Side-chain replacements in a nanobody against holo-[acyl-carrier-protein] synthase

The target is holo-[acyl-carrier-protein] synthase from Micrococcales: MIRGIGIDVVNIERFAETIRRTPALVGRLFTAKESEGLTARSLAARFAAKEALAKALGAPGGLAWHDAVIEGGRGEPPVIRLTGTCADRAAQLGATRWHVSLTHDEPVAQAVVILEG

The starting nanobody is: QVQLVESGGGSVQAGGSLRLSCAASGNTVSNYNMGWFRQAPGKEREGVAALLTSGGGTYYADSVKGRFTVSLDNAKNTVYLQMNSLKPEDTALYYCAAARGSGWLPLMEEPFIDYWGQGTQVTVSA

Predicted structure:
């Protein structure tokens, strides 16, 4: 049963300018492992995924950015690993599995998240 | 290109209420995620409340949860912050903020804010 759906769209250049202006933001949004070696385009798509996840979780307060980690994407479908605040909220909604899909086509990156349980 | 003008600030005794307004021009508020920040004397500016106009959700800082309500009037292109049960620690300069295209989480992060209002002062006396 679907427990939540979220979608988000991010303007790639606006995101890139934001993190260039405030480089510390990358570490606030992503773990070091998560952001290592990624382009601004890839980071924008992963940011969209975290936003889509938050919407799928019902947009609660108190979610931590590092509690939703995006992995994969080198010829493999990306996955979201939930811990802490995000995992607790997913459990409250009865979600036991989650799916993410990412895409980009200039000027935007998009993500969708589906929660199942 | 978007201009935000706050109003409704003033002085009120503890326990009182105020409603802040944020009138937008240059674009419709429904195209943005809208938020309220405040800065008390000697403190960093902090996020207070946020409204996802594209997603429908609202957010509140723990210190105001249950007392403050953010709302939207599309016809007037205006966002409101209803502040009830005010306390002296709510004394601050209150800012309206708008962020394009993102979800609600970035409204609590100043670097994602695209447009700021000038601020309106709220003073709550004991």
């Amino acid at each position: 049963m679907i427990r939540g759906i979220g979608i988000d769209v991010v303007n790639i250049e606006r995101f890139a300018e934001t993190i260039r202006r405030t480089p510390a933001l990358v570490g606030r949004l992503f773990t070091a492992k998560e952001s290592e070696g990624l382009t601004a385009r890839s980071l924008a798509a992963r940011f969209a995924a975290k936003e889509a996840l938050a919407k799928a979780l019902g947009a609660p307060g108190g979610l931590a950015w590092h509690d939703a980690v995006i992995e994969g994407g080198r010829g493999e479908p990306p996955v979201i690993r939930l811990t802490g605040t995000c995992a607790d909220r997913a459990a409250q909604l009865g979600a036991t599995r989650w799916h993410v899909s990412l895409t980009h086509d200039e000027p935007v990156a998009q993500a969708v998240v589906i929660l199942e349980g | 290109q978007v201009q935000l003008v706050e109003s409704g600030g003033g002085s009120v005794q503890a326990g009182g209420s105020l409603r802040l307004s944020c009138a937008a021009s240059g674009n419709t508020v429904s195209n943005y995620n809208m938020g309220w920040f405040r800065q008390a004397p000697g403190k960093e500016r902090e996020g207070v409340a946020a409204l996802l106009t594209s997603g429908g959700g609202t957010y509140y800082a723990d210190s105001v949860k249950g007392r403050f309500t953010v709302s939207l009037d599309n016809a007037k292109n205006t966002v409101y912050l209803q502040m009830n049960s005010l306390k002296p620690e709510d004394t601050a300069l209150y800012y309206c903020a708008a962020a394009r295209g993102s979800g609600w989480l970035p409204l609590m992060e100043e670097p994602f804010i695209d447009y700021w209002g000038q601020g309106t002062q709220v003073t709550v006396s004991a």

The site on the target comprises strand residues D8 and V9, helical residues R14, F15, T18, R21, L25, R28, L29, F47, K50, E51, A54, K55 and W65, and loop residues T22 and A59 through L63. Numbering runs sequentially along each chain, without an antibody scheme. All structures and changes in binding described here are computed, not measured. Each round alters the incumbent, the best binder so far, beginning with a nanobody that cannot be placed on the target with confidence.

Round 1 makes the replacement S102->R in CDR3. Predicted binding is essentially unchanged. The arginine rests against the target's F47 and E51 but also brings its positive charge near the target's R14, so repulsion may offset the packing. The starting design remains the incumbent.

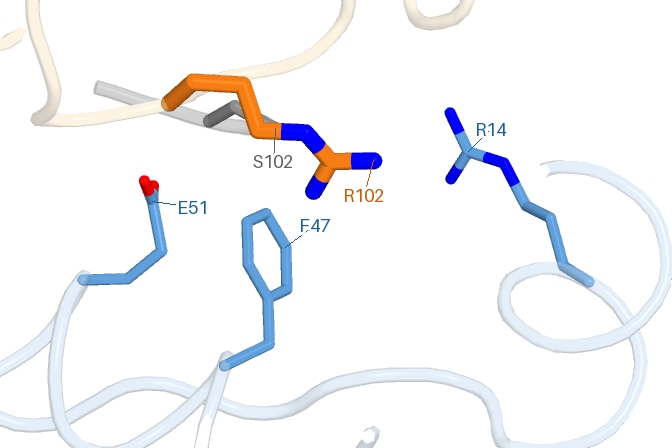
S102->R near target R14, F47 and E51, with the old binder laid onto the new pose; in the close-ups the old side chain is gray, the new one orange and the target's residues blue. The close-ups each come from a single predicted structure, whose polar contacts are dashed; the discussion ignores those that don't recur across predictions.

Round 2 combines E109->L, F112->Y and D114->W, all in CDR3. The variant is expected to be a weaker binder and is set aside. Two acidic side chains become hydrophobic and a ring gains a hydroxyl, but neither design has a reliable pose, so contacts cannot explain the result.

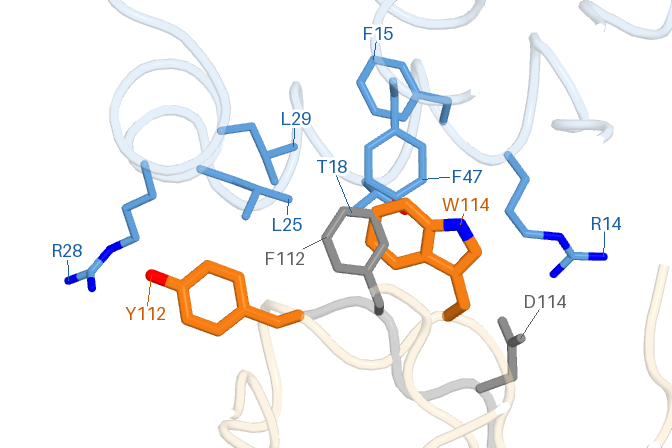
F112->Y and D114->W with target R14, F15, T18, L25, R28, L29 and F47.

Round 3 introduces G57->I in CDR2, with W104->V and P111->G in CDR3. The calculation favors this set, and a credible pose emerges. The backbone of V104 hydrogen-bonds to the target's E51 and that of G111 to the target's R21, while I57 grazes the target's A59. A smaller residue at 104 may let the loop approach E51, although no single replacement can be credited. All three enter the new incumbent.

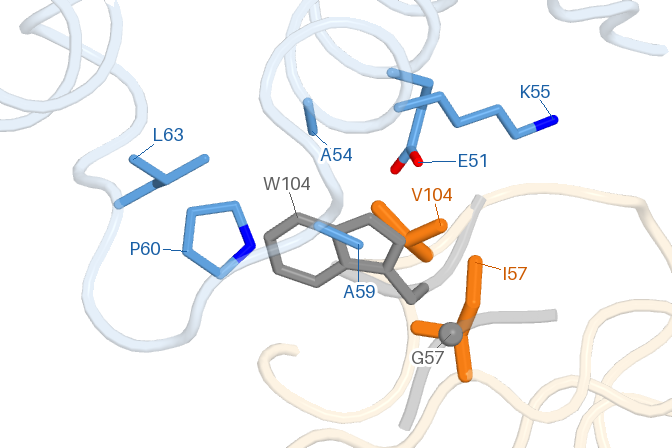
W104->V and G57->I with target E51, A54, K55, A59, P60 and L63.

Round 4 tests Y59->N in CDR2, with G111->P and D114->S in CDR3. Predicted binding is stronger. The tyrosine lay against the target's P60 and G61, whereas the asparagine hydrogen-bonds to the target backbone at A59 and G61. The restored proline trades the bond to the target's R21 for packing on its T22 and L25. Binder position 114, which only brushed the target's R14, now makes no lasting contact. Elsewhere in the binder, G103 gains a backbone bond to target E51 and V104 packs on that residue, while S102 and L105 lose backbone bonds to target K55 and E51, respectively. The three replacements are carried forward together, their separate contributions unknown.

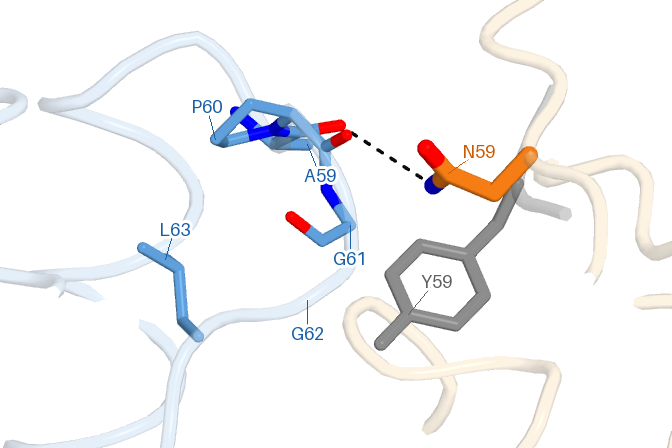
Y59->N beside target A59, P60, G61, G62 and L63.

Round 5 applies I57->G, N59->Y and V104->W. This combination is predicted to weaken binding greatly, and it leaves no dependable pose. In the incumbent, I57 and N59 engage the target loop around A59, while V104 bonds through its backbone to the target's E51 and packs on E51 and A54. Tryptophan may be too bulky for the valine's place, but the CDR2 replacements could also contribute. The incumbent stays.

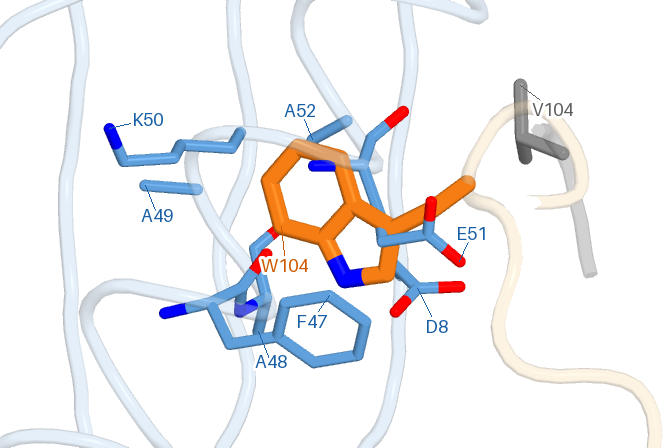
V104->W, with the variant laid onto the earlier design's pose, near target D8 and F47 through A52.

Round 6 brings together G101->Y, G103->P and F112->M in CDR3. The calculation disfavors them, and none is kept. Where the glycine hardly reached the target, Y101 packs on its R14, F15 and F47 and forms new hydrogen bonds. However, P103, which has no amide hydrogen, loses the backbone bond to the target's E51. F112 also spanned the target's F15, T18, L25, L29 and F47, of which methionine covers only L25 and F47. These losses plausibly outweigh the tyrosine's contacts.

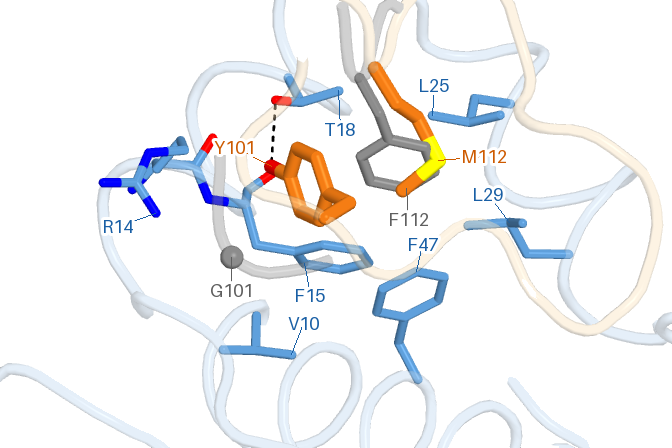
F112->M and G101->Y with target V10, R14, F15, T18, L25, L29 and F47.

Round 7 makes the single replacement V104->P. Predicted binding is much weaker, and the binder can no longer be placed reliably. Proline cannot donate a backbone hydrogen bond, and its ring restricts the chain, so it probably disrupts the valine's bond to the target's E51 and the fit against A54. The incumbent keeps V104.

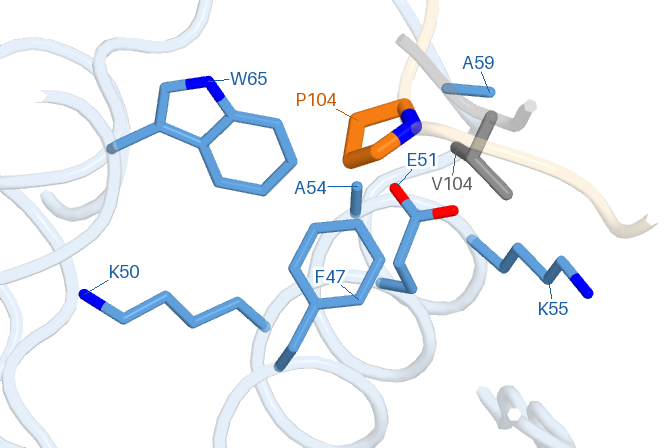
V104->P, with the variant laid onto the earlier design's pose, near target F47, K50, E51, A54, K55, A59 and W65.

In round 8 the replacements are I57->S, N59->Y and V104->W. The variant is expected to be a far weaker binder, again without a trustworthy pose, and is discarded. Serine in place of the glycine of round 5 does not rescue the combination. Crowding near the target's E51 remains a possible cause, though the tryptophan is not tested alone.

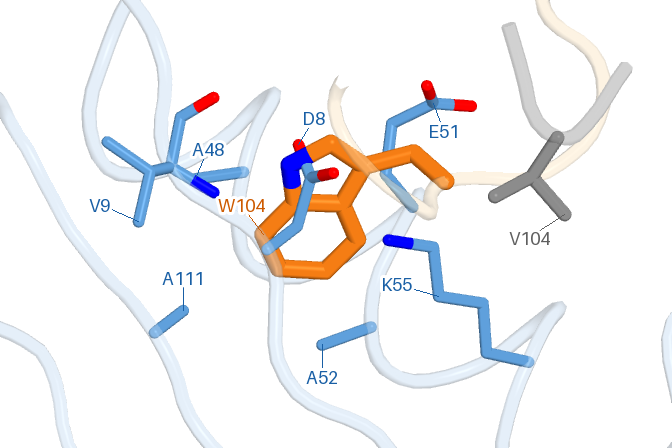
V104->W, with the variant laid onto the earlier design's pose, near target D8, V9, A48, E51, A52, K55 and A111.

Round 9 tries N59->H, M108->S and F112->W. The set is strongly disfavored by the calculation, and the pose becomes uncertain. The binder's M108 had no persistent contact, which points tentatively to the other replacements. Histidine may not reproduce the asparagine's bonds to the target loop, and tryptophan may overfill the patch around the target's F15 and L25. The incumbent is unchanged.

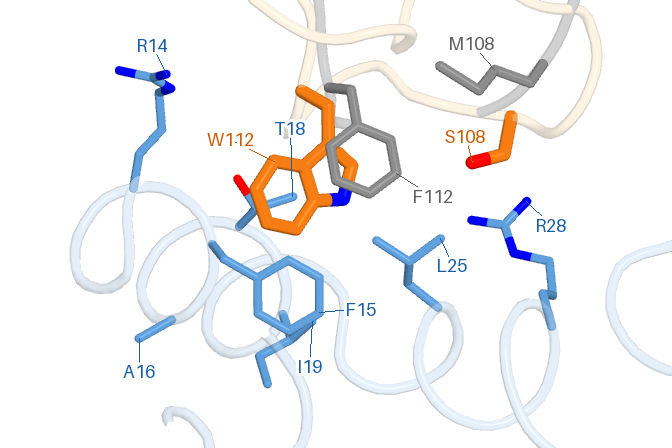
F112->W and M108->S, with the variant laid onto the earlier design's pose, near target R14, F15, A16, T18, I19, L25 and R28.

Round 10 examines I57->E in CDR2. It is predicted to weaken binding. Isoleucine packed on the target's A59, but glutamate only skims it, and a methyl group offers a carboxylate no polar partner. The binder's P106 gains packing on target F47 and E51, while V104 loses its packing on E51. Nonpolar contact seems to suit position 57 better, and isoleucine is retained.

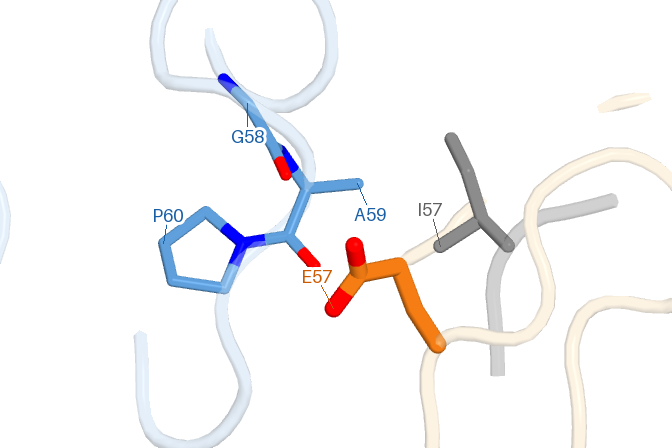
I57->E beside target G58, A59 and P60.

Round 11 makes the CDR3 replacement P106->S. Predicted binding is much stronger. The proline had no stable contact, whereas serine packs on the target's F47 and hydrogen-bonds to its E51 through both backbone and side chain. An amide hydrogen and a hydroxyl, both absent from proline, are natural partners for a carboxylate and probably explain the gain. The binder's L105 also regains its backbone bond to E51 and packs there as V104 ceases to, while I57 shifts from target A59 to K55. This variant becomes the incumbent.

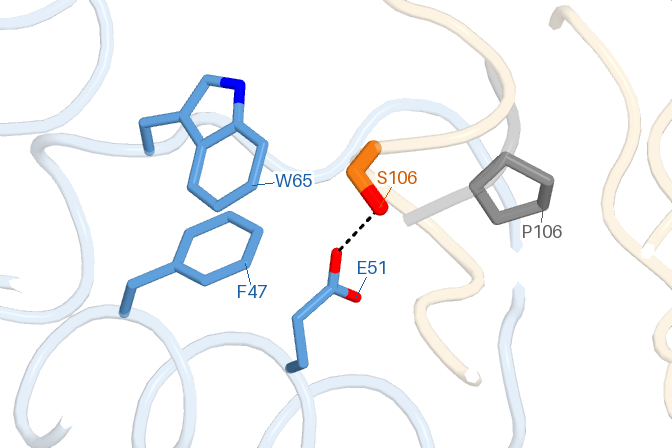
P106->S with target F47, E51 and W65, the old binder laid onto the new pose.

Round 12 combines S102->E, L105->P and S106->Y. The result is expected to be a much weaker binder, and its pose shifts. E102 forms a salt bridge with the target's R14 but gives up the serine's bonds to target D8 and K55. Y106 moves to the target's K50, A54 and L63 through W65, and P105 packs on target A54 and K55. Binder positions 104, 105 and 106 all lose their bonds to target E51, a loss that the new contacts apparently cannot repay. The incumbent stands.

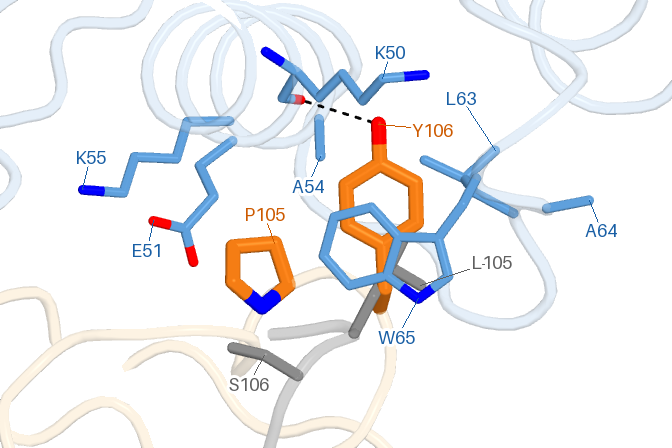
S106->Y and L105->P with target K50, E51, A54, K55, L63, A64 and W65, the old binder laid onto the new pose.

Round 13 introduces R100->T, L105->Y and P111->A in CDR3. The calculation strongly disfavors the variant, and it is dropped. T100 exchanges a like-charge encounter with the target's R14 for a hydrogen bond. Y105 keeps the backbone bond to target E51, although its packing moves away from that residue toward target A59 and G61. A111 still touches target T22 and L25, and the binder's I57 leaves target K55. These contacts do not account for so large a loss.

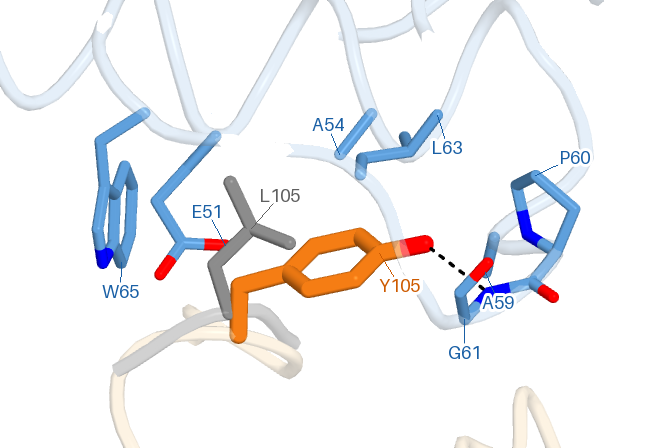
L105->Y with target E51, A54, A59, P60, G61, L63 and W65.

Round 14 tests S102->Q, G103->E and S106->N. Together they are predicted to weaken binding sharply. Q102 loses the bonds to target D8 and K55, and N106 abandons target E51 and F47 for glancing contact around G61 and W65. E103 gains packing on F47 and a backbone bond to E51, but adds negative charge near an acidic residue. Longer polar side chains seem to be poor substitutes for the serines, though the effects cannot be separated. None is adopted.

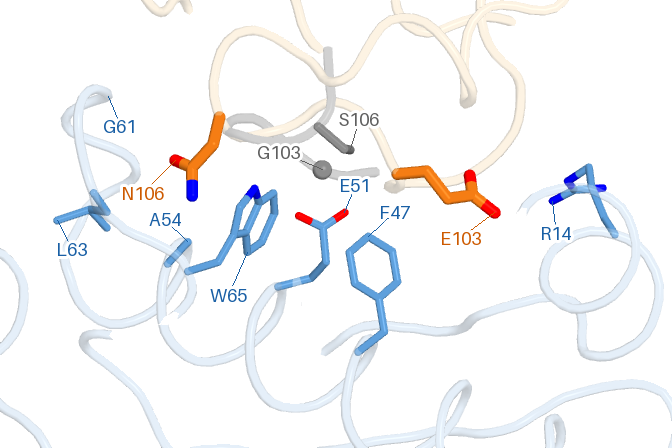
S106->N and G103->E with target R14, F47, E51, A54, G61, L63 and W65, the old binder laid onto the new pose.

Round 15 makes N59->Y alone. Predicted binding is stronger, and the replacement is kept. Asparagine bonded only to the backbone of target G61. Tyrosine packs on target A59, G61 and L63 and bonds to the backbone of G62 and L63, so its ring and hydroxyl together probably suit this loop better. The binder's G103 gains a backbone bond to target D8, while I57 leaves target K55. This suggests that removing the tyrosine did not drive the gain in round 4, nor restoring it the losses in rounds 5 and 8, although those binders lacked S106.

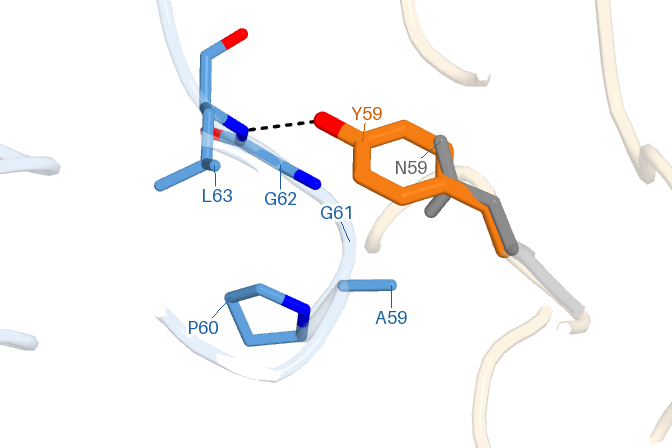
N59->Y beside target A59, P60, G61, G62 and L63.

This variant is the best overall. It has a confidently modelled interface and is expected to be a far stronger binder than the start, from which it differs by G57->I, W104->V, P106->S and D114->S.

Its sequence is: QVQLVESGGGSVQAGGSLRLSCAASGNTVSNYNMGWFRQAPGKEREGVAALLTSGGITYYADSVKGRFTVSLDNAKNTVYLQMNSLKPEDTALYYCAAARGSGVLSLMEEPFISYWGQGTQVTVSA

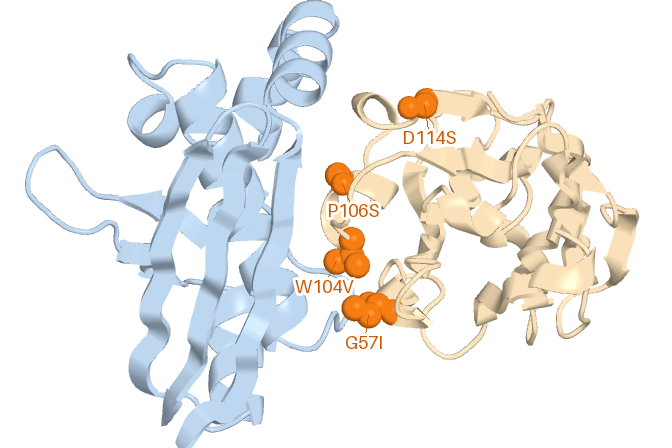
The whole final complex, with the target pale blue, the binder pale orange and the side chains that differ from the start as orange spheres.

For this target, the predictions favor a CDR3 that surrounds the target's E51 with hydrogen-bond donors: the backbones of V104, L105 and S106, and the hydroxyl of S106. They favor modest hydrophobic side chains at binder positions 104 and 105, with L105 resting on target A54, L63 and W65. Small residues appear to suit positions 102 and 103, where serine bonds to target D8, V9 and K55 and glycine to D8.

Around this center, the favored binder lays F112 on the target's F15, T18, L25, L29 and F47, and P111 on its T22 and L25. Binder Y59 covers the target loop from A59 to L63, binder E109 forms a salt bridge with target R28 and bonds to W65, and framework K65 bonds to the backbone of target P60, though the roles of E109 and K65 are not tested separately. The clearest things to avoid are proline at binder positions 104 and 106 and glutamate at 57. On the less certain evidence of combined replacements, the predictions also discourage proline at 103 or 105, bulkier residues from 104 to 106, and departures from phenylalanine at 112.